A binder for this site on a histidine kinase from Gammaproteobacteria has to cover a largely helical surface where aromatic and aliphatic side chains lie among glutamates, glutamines and an arginine. The chemical problem is to bury the greasy groups without stranding their polar neighbours. Every structure and binding outcome here comes from prediction, and none from measurement.

The target, possibly a single domain of the kinase: MSTHLEIDLMIAQLEELLPTWAAFYPEPQFIRMLAEALDYIAASAEPEARLYCVMRTGHLHVCSGEIPWAERHGGR

The starting antibody Fv: VH: EVQLLESGGGLVQPGGSLRLSCAASGFTDKYYEMSWVRQAPGKGLEWVSSIFDQFNIIYYADSVKGRFTISRDNSKNTLYLQMNSLRAEDTAVYYCARQRQSKGFLSFGKEVWGQGTTVTVSS VL: QAVLTQPASLSASPGASASLTCTLRSGINVGDYNIYWYQQKPGSPPQYLLRYKSESLKQQGSGVPSRFSGSKDASANAGILLISGLQSEDEADYYCMINHDDGEVFGGGTKLTVL

Structure prediction before any mutation:
Amino acid sequence: MSTHLEIDLMIAQLEELLPTWAAFYPEPQFIRMLAEALDYIAASAEPEARLYCVMRTGHLHVCSGEIPWAERHGGR
Amino acid sequence: EVQLLESGGGLVQPGGSLRLSCAASGFTDKYYEMSWVRQAPGKGLEWVSSIFDQFNIIYYADSVKGRFTISRDNSKNTLYLQMNSLRAEDTAVYYCARQRQSKGFLSFGKEVWGQGTTVTVSS
Amino acid sequence: QAVLTQPASLSASPGASASLTCTLRSGINVGDYNIYWYQQKPGSPPQYLLRYKSESLKQQGSGVPSRFSGSKDASANAGILLISGLQSEDEADYYCMINHDDGEVFGGGTKLTVL
Repeated sequence: MSTHLEIDLMIAQLEELLPTWAAFYPEPQFIRMLAEALDYIAASAEPEARLYCVMRTGHLHVCSGEIPWAERHGGR
Repeated sequence: EVQLLESGGGLVQPGGSLRLSCAASGFTDKYYEMSWVRQAPGKGLEWVSSIFDQFNIIYYADSVKGRFTISRDNSKNTLYLQMNSLRAEDTAVYYCARQRQSKGFLSFGKEVWGQGTTVTVSS
Repeated sequence: QAVLTQPASLSASPGASASLTCTLRSGINVGDYNIYWYQQKPGSPPQYLLRYKSESLKQQGSGVPSRFSGSKDASANAGILLISGLQSEDEADYYCMINHDDGEVFGGGTKLTVL
């Protein structure tokens, strides 16, 4: 399970990769890859870090069109 | 020197299972796609599966979905392909391939290939 | 209809040029894709040549001579690999590939013979 620090590291890695993915994968695949990465990060979060994960990834979910993890689980 | 080395090929009966390994050495980058690509005797290239291990993003060709499982062990720098419910049409040379990062740029082509390992599914 | 179609064979003389086509099926547009090209000689694994999406988004593989180049023919819905100044060592199978439907699709390959 991922702590706040481990979540920050995964988000930084994802943000480094996103321009690469956007340039070289077809848009539908890019959107699904982003959604899968965000689901992976959210699923890894320990319970105490879940709200932090939602807060840190909210802007990325706008790009993917995916419903944020917190909305799927009652807004926590 | 960067290198990929496949192993685990062999002769197996239809319905059988086989696990392929791809040992990677000489790479210094960490964020890359690895793939299995196969080639049946006298035929063209067919993509099988790819993994971005960083976020466990995995794709399969429809022809192998549900039968094959791709995975990595980063501690051993090794890519795996677990092949179950093998069929005669799975007979091929199986190549491991990956992108290579050079001078901070991620290559988007499969720049590094292994020599392949042969899988024969005899009926 | 196959996602990618390549002619099965092509012949050209040393010193001439060869233009290898990779045609996308109807319903998908070549303009949306990076077209990847691979060369394969008998008994060897494939070798990456180049990718082409546009003049601003193209990349030559490491050590690949500049006489290999990519382009597109939008009216034919096709990617093109141009090999100029053909040499006998260019005799090989050539495959195109695209990312499609959350995977990768190779063309059937073109066998280039240099006479």

Numbering is sequential along each chain. Binder residues carry VH or VL, and all others belong to the target. At the start, CDR-H2 lies against a hydrophobic patch around Trp21 and Tyr40, while VL reaches Tyr25, Pro26 and Arg32.

Trial 1 makes VL p.Gly103Ala in CDR-L3, where the glycine just grazes Gln29. Predicted binding is much weaker than for the starting design, which remains the running best. The variant cannot be placed reliably on the target, so contacts do not explain why one methyl group costs so much.

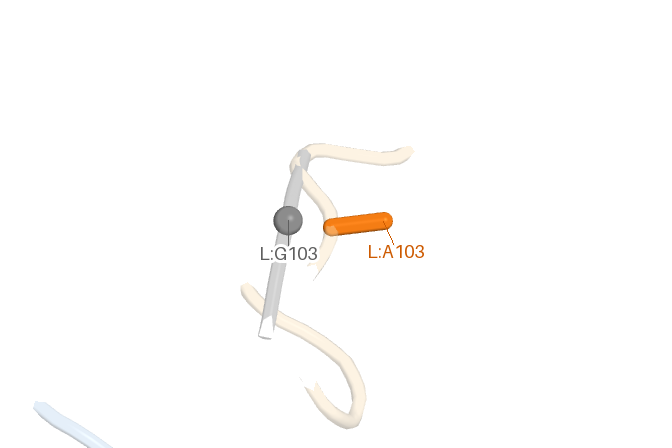
VL p.Gly103Ala overlaid on the earlier pose, with the old residue gray and the new orange; target residues, blue in these close-ups, are too distant to appear here. These views use one predicted model apiece and draw its polar contacts as dashes; the text goes by what most predictions agree on, which may be fewer bonds.

Trial 2 combines VH p.Tyr59Ile in CDR-H2 with VL p.Lys53Tyr in CDR-L2. The original tyrosine brushes Gln29, Met33 and Glu36, and the lysine brushes Ala23. The result is a large predicted loss, with no dependable binding geometry. Either substitution could disturb the rim of the interface, and their effects cannot be separated.

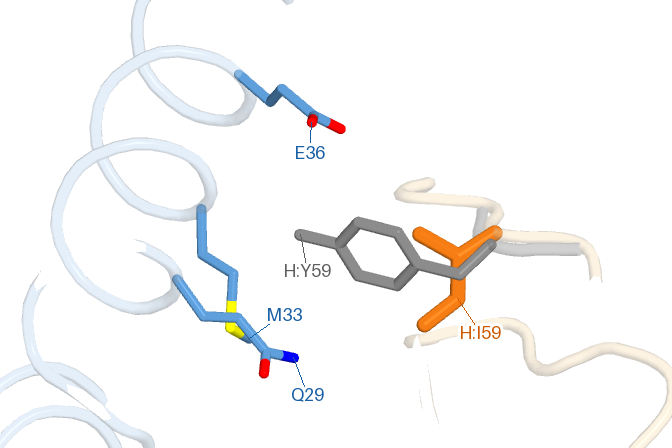
VH p.Tyr59Ile on the earlier pose, beside target Gln29, Met33 and Glu36.

Trial 3 pairs VH p.Phe55Val with VH p.Tyr59Arg, both in CDR-H2. The phenylalanine nestles among Met10, Gln13, Leu14, Trp21, Ala37, Tyr40 and Ile41, while the tyrosine has its light rim contacts. The modelled interaction gets far weaker, and no convincing complex emerges. Valine probably cannot fill the space the ring occupies, although the arginine may also be responsible.

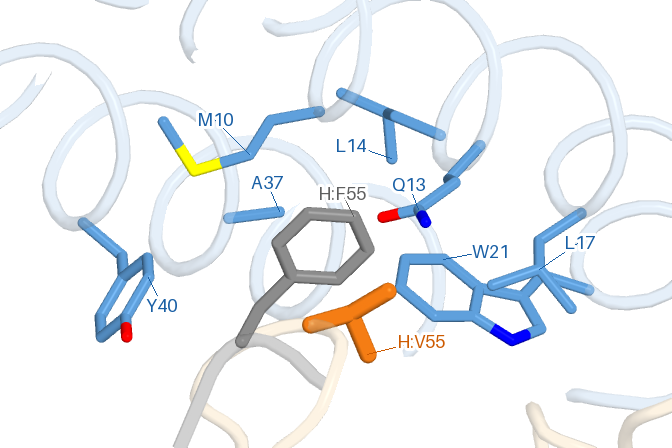
VH p.Phe55Val on the earlier pose, with target residues including Leu14, Trp21 and Tyr40.

Trial 4 introduces VH p.Ile57Arg and VL p.Gly103Asp. The CDR-H2 isoleucine rests against Trp21, Met33 and Glu36, and the glycine skims Gln29. The predicted effect is strongly negative, leaving the binder's position uncertain. Burying a charge against Trp21 and Met33 could be costly, but replacing the glycine was enough for a large loss in trial 1.

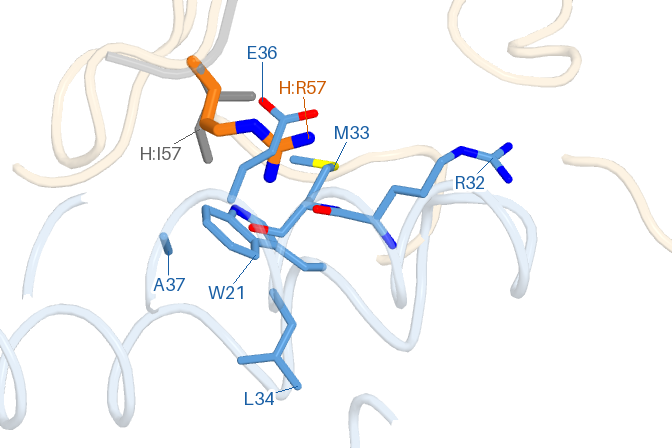
VH p.Ile57Arg on the earlier pose, near target Trp21, Arg32, Met33 and Glu36.

Trial 5 alters CDR-L1 with VL p.Tyr33Arg and VL p.Asn34Met. The tyrosine lies on Pro26, and the asparagine makes glancing contact with Ala23 and Phe24. This variant is predicted to bind much more weakly, and its contacts cannot be assigned. Aromatic faces pack well against proline, so losing that pairing is a plausible cause, though the methionine cannot be cleared.

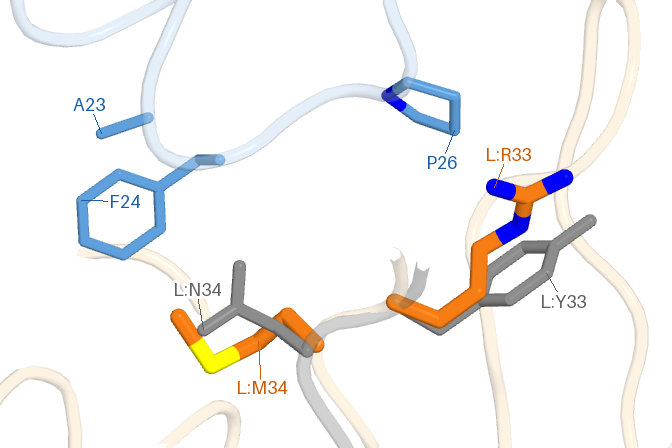
VL p.Tyr33Arg and VL p.Asn34Met with target Ala23, Phe24 and Pro26.

Trial 6 makes VH p.Phe105Tyr and VH p.Glu111Thr in CDR-H3, where neither original residue touches the target consistently. Predicted binding is stronger, and both substitutions enter the running best. The new residues make no lasting contact either, and VH Phe55 loses its packing against Met10. The contacts do not explain the gain; an added hydroxyl or a removed charge might influence the loop's shape.

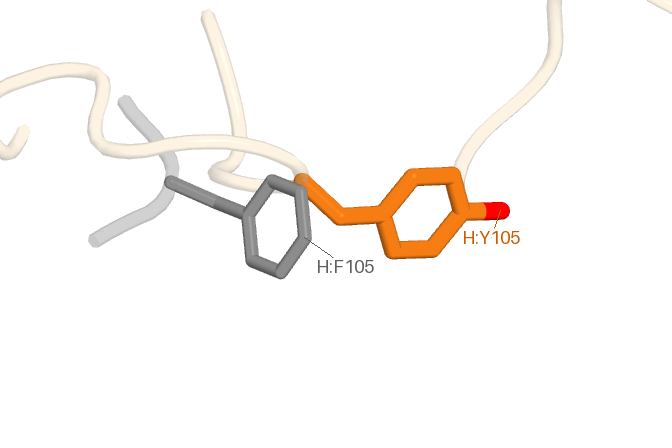
VH p.Phe105Tyr, with no target residue near enough to draw.

Trial 7 tests VH p.Phe55Trp with VH p.Tyr59Ile. The phenylalanine now contacts Gln13, Leu14, Trp21, Ala37, Tyr40 and Ile41, and the tyrosine still brushes Gln29, Met33 and Glu36. A large predicted loss follows. Tryptophan keeps the ring's partners and adds Leu17, isoleucine only grazes Gln29, and VH Lys103 gains packing against Glu16. Extra contact need not mean better fit: the indole may be too bulky, or the loss may come from the isoleucine, also present in trial 2.

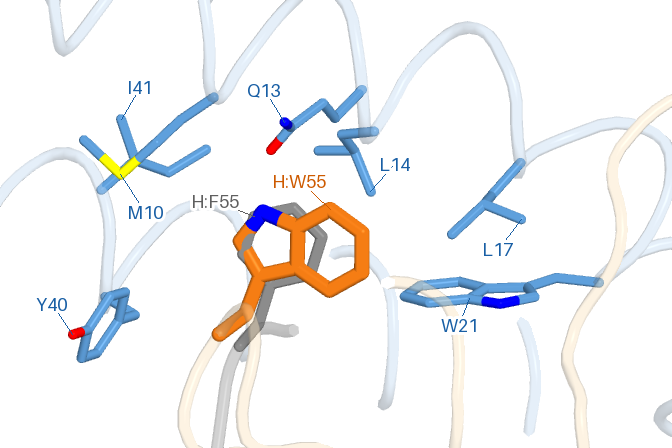
VH p.Phe55Trp among target residues including Leu14, Leu17, Trp21 and Tyr40.

Trial 8 combines VH p.Tyr31Asp with VH p.Phe55Ser. The CDR-H1 tyrosine lies along Gln13, Glu16 and Leu17 and hydrogen-bonds to Glu16, while the phenylalanine occupies its hydrophobic patch. Predicted binding is far weaker, with no trustworthy placement. Both changes strip away aromatic surface, and aspartate would probably repel Glu16, so either could account for the result.

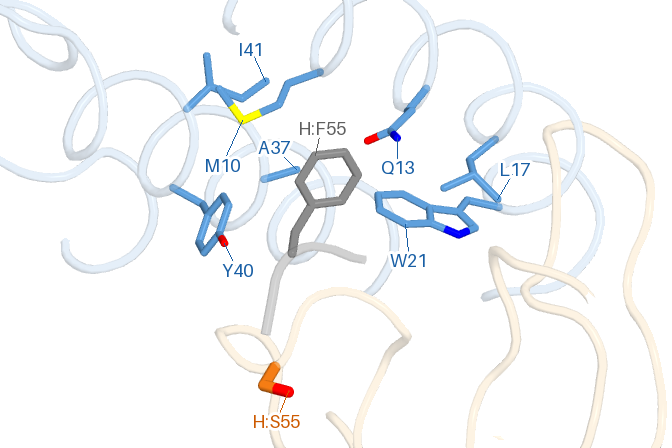
VH p.Phe55Ser on the earlier pose, with target residues including Trp21, Tyr40 and Ile41.

Trial 9 makes VH p.Phe108Glu in CDR-H3, whose phenylalanine at this stage only skims Phe24. Predicted binding is about the same, and the substitution is not kept. Glutamate finds no steady partner. The Ala23 backbone gains a hydrogen bond from VL Lys53 and loses one from VL Asn34, while VH Phe52 leaves Tyr25. The replaced ring seems to contribute little in this design.

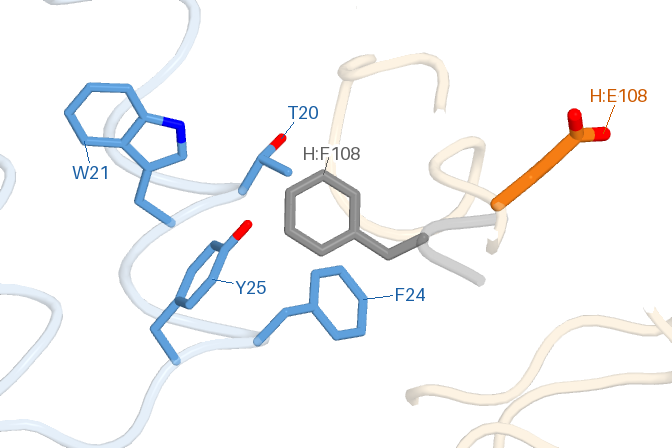
VH p.Phe108Glu with target Thr20, Trp21, Phe24 and Tyr25.

Trial 10 makes VH p.Tyr59Lys alone, replacing the ring that lightly meets Gln29, Met33 and Glu36. The modelled interaction gets much weaker, and the complex has no reliable arrangement. This position therefore matters despite its faint contacts. Glu36 might look like a partner for lysine, but Arg32 is a helical turn away and may disfavor another positive charge.

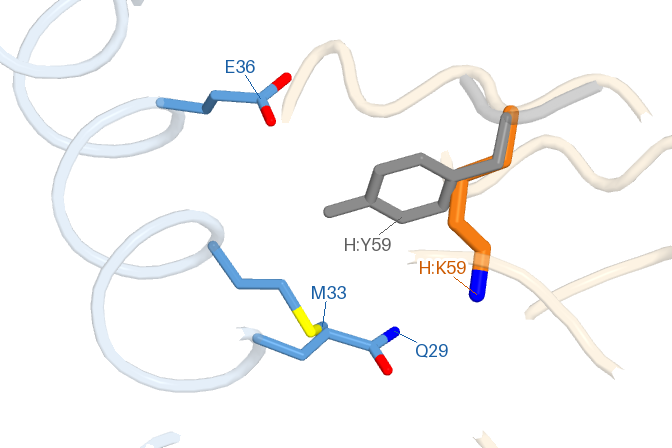
VH p.Tyr59Lys on the earlier pose, beside target Gln29, Met33 and Glu36.

Trial 11 makes VH p.Ser102Gly in CDR-H3, where the serine has marginal contact with Thr20. The variant is predicted to bind more tightly and becomes the running best. The glycine backbone hydrogen-bonds to Thr20, and VH Tyr59 settles against Met33. Replacing serine may let the loop present its main chain to the target at a better angle.

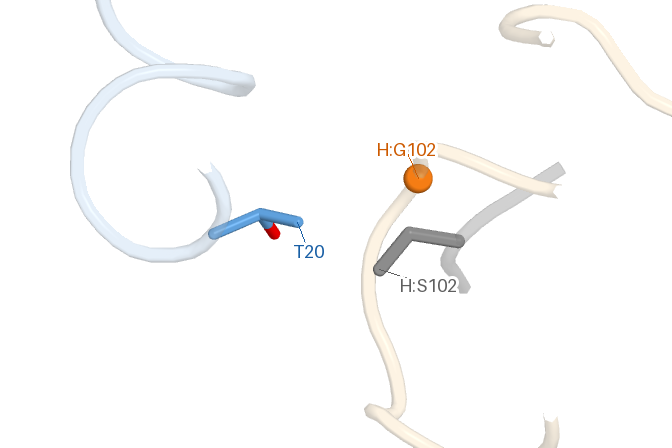
VH p.Ser102Gly beside target Thr20.

Trial 12 joins VH p.Met34Asp in CDR-H1 to VL p.Glu104Gln in CDR-L3. Neither original residue has a persistent target contact. The predicted effect is positive, and both are carried forward. The replacements also stay off the target, but VH Phe108 gains packing against Tyr25 as VH Tyr59 loses it against Met33. The benefit is presumably indirect and cannot be assigned to either substitution.

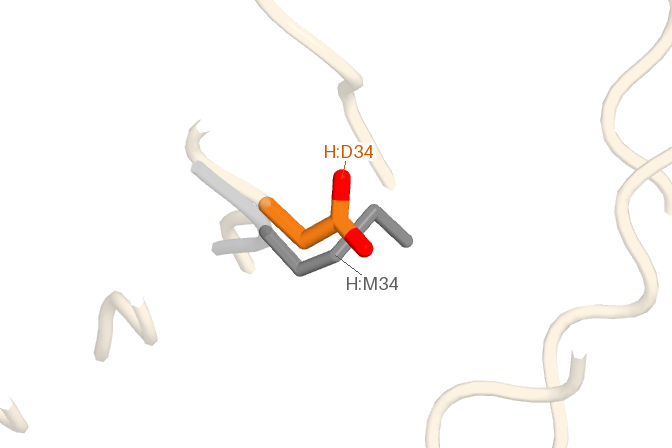
VH p.Met34Asp, with no target residue within drawing distance.

Trial 13 makes the reversion VH p.Tyr105Phe. In the running best, this tyrosine now lies against Pro19, Thr20, Ala23 and Phe24 and hydrogen-bonds to the Pro19 backbone. The predicted effect is neutral, so tyrosine stays. Phenylalanine preserves the packing without the hydrogen bond, suggesting that the hydroxyl adds little here.

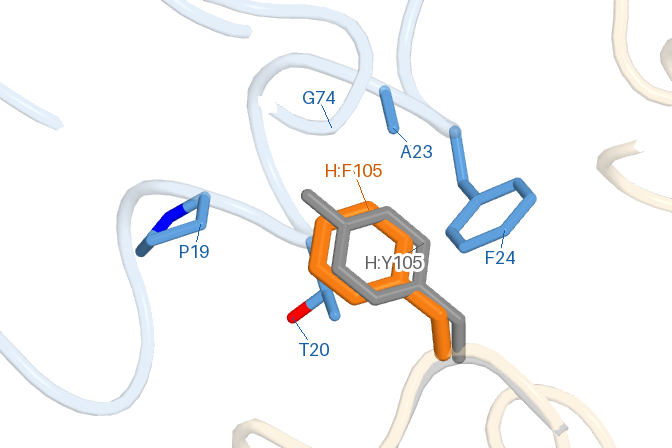
VH p.Tyr105Phe with target residues including Pro19, Thr20, Ala23 and Phe24.

Trial 14 combines VH p.Tyr59Asp with VH p.Gly102Thr. The tyrosine by now hydrogen-bonds to Glu36, and the glycine backbone to Thr20. The modelled interaction is little changed, and neither substitution is retained. Aspartate forms a salt bridge with Arg32 but sits close to the like charge of Glu36, so attraction and repulsion may cancel. Threonine keeps the backbone bond, which evidently does not require glycine. Elsewhere, VH Phe52 trades Tyr25 and Met33 for Leu17 and Trp21, and VH Gln54 gains a hydrogen bond to Gln13. The two substitutions could also offset each other.

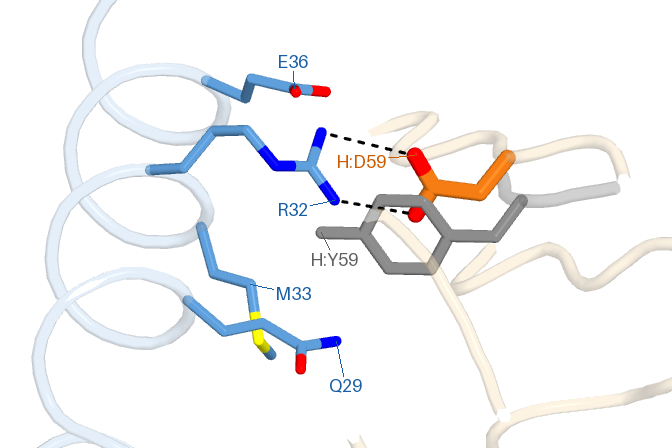
VH p.Tyr59Asp with target Gln29, Arg32, Met33 and Glu36.

Trial 15 makes VL p.Gly103Thr, at the glycine that grazes Gln29. Predicted binding holds roughly level, and the running best stands. Threonine has no lasting contact with the target. Its tolerance argues against a strict need for glycine; the contrast with alanine in trial 1 may reflect the intervening substitutions, but the contacts leave this unresolved.

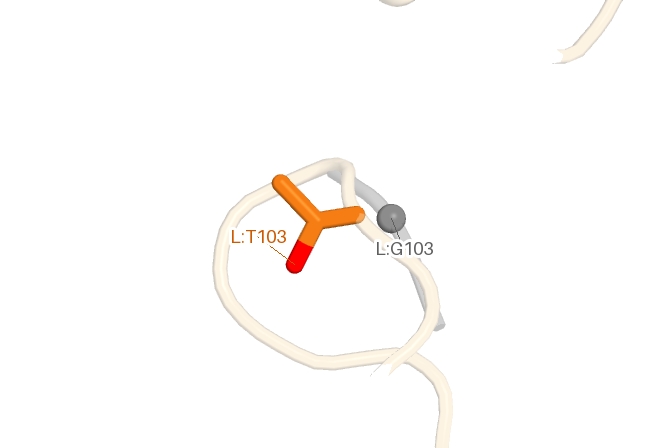
VL p.Gly103Thr, with no target residue close enough to show.

Trial 16 reverses a charge in CDR-H1 with VH p.Glu33Lys, where the glutamate hydrogen-bonds to Tyr25. There is no clear predicted gain or loss, and glutamate stays. Lysine also hydrogen-bonds to Tyr25, and VH Phe52 picks up Trp21. A tyrosine hydroxyl can both donate and accept, which may explain why either charge serves.

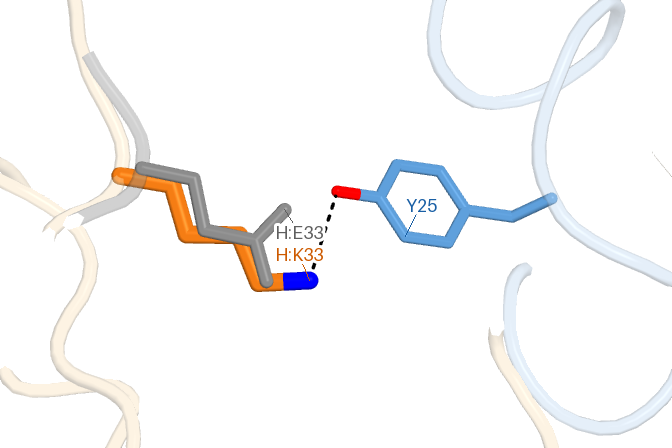
VH p.Glu33Lys beside target Tyr25.

The best design overall comes from trial 12 and is predicted to bind far more tightly than the start, with a confidently modelled interface. It carries VH p.Met34Asp, VH p.Ser102Gly, VH p.Phe105Tyr, VH p.Glu111Thr and VL p.Glu104Gln.

Its sequence: VH: EVQLLESGGGLVQPGGSLRLSCAASGFTDKYYEDSWVRQAPGKGLEWVSSIFDQFNIIYYADSVKGRFTISRDNSKNTLYLQMNSLRAEDTAVYYCARQRQGKGYLSFGKTVWGQGTTVTVSS VL: QAVLTQPASLSASPGASASLTCTLRSGINVGDYNIYWYQQKPGSPPQYLLRYKSESLKQQGSGVPSRFSGSKDASANAGILLISGLQSEDEADYYCMINHDDGQVFGGGTKLTVL

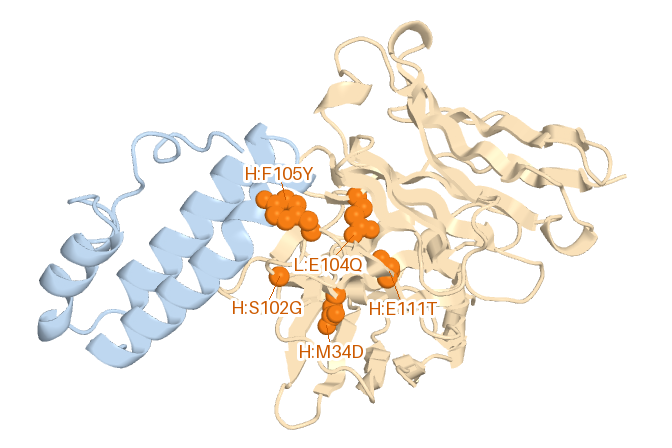
The whole final complex, with the target pale blue, the binder pale orange and side chains that differ from the start as orange spheres.

The predictions favor a hydrophobic centre built on CDR-H2, with VH Phe55 against Leu14, Trp21, Tyr40 and Ile41, VH Ile57 against Trp21, and VH Phe52 against Tyr25 and Met33. Aromatic rings at VH Tyr31, along Gln13, Glu16 and Leu17, and at VL Tyr33, over Pro26, also look worth keeping. The evidence for these positions comes from contacts and, apart from VH Phe52, from paired substitutions.

In CDR-H3, the predictions favor a backbone hydrogen bond from VH position 102 to Thr20, with glycine preferred to serine, and accept either tyrosine or phenylalanine at VH position 105. That ring helps surround Phe24, together with VL Asn34, VL Arg51, VL Lys53, VL Leu57 and VH Phe108, the last of which was replaceable in an earlier design. Polar partners complete the interface: VH Lys30 pairs with Glu16, VL Asp102 with Arg32, and VH Gln101 with Trp21 and Tyr25, while VH position 33 can bond to Tyr25 with either charge.

The clearest things to avoid are lysine in place of VH Tyr59 and, at least in the starting design, alanine in place of VL Gly103, each a large predicted loss alone. Isoleucine or arginine at VH position 59, arginine at VH position 57, and valine, serine or tryptophan at VH position 55 appear only in pairs predicted to bind much more weakly. Loop residues off the interface deserve attention too, since paired substitutions there bring predicted gains that direct contacts do not explain.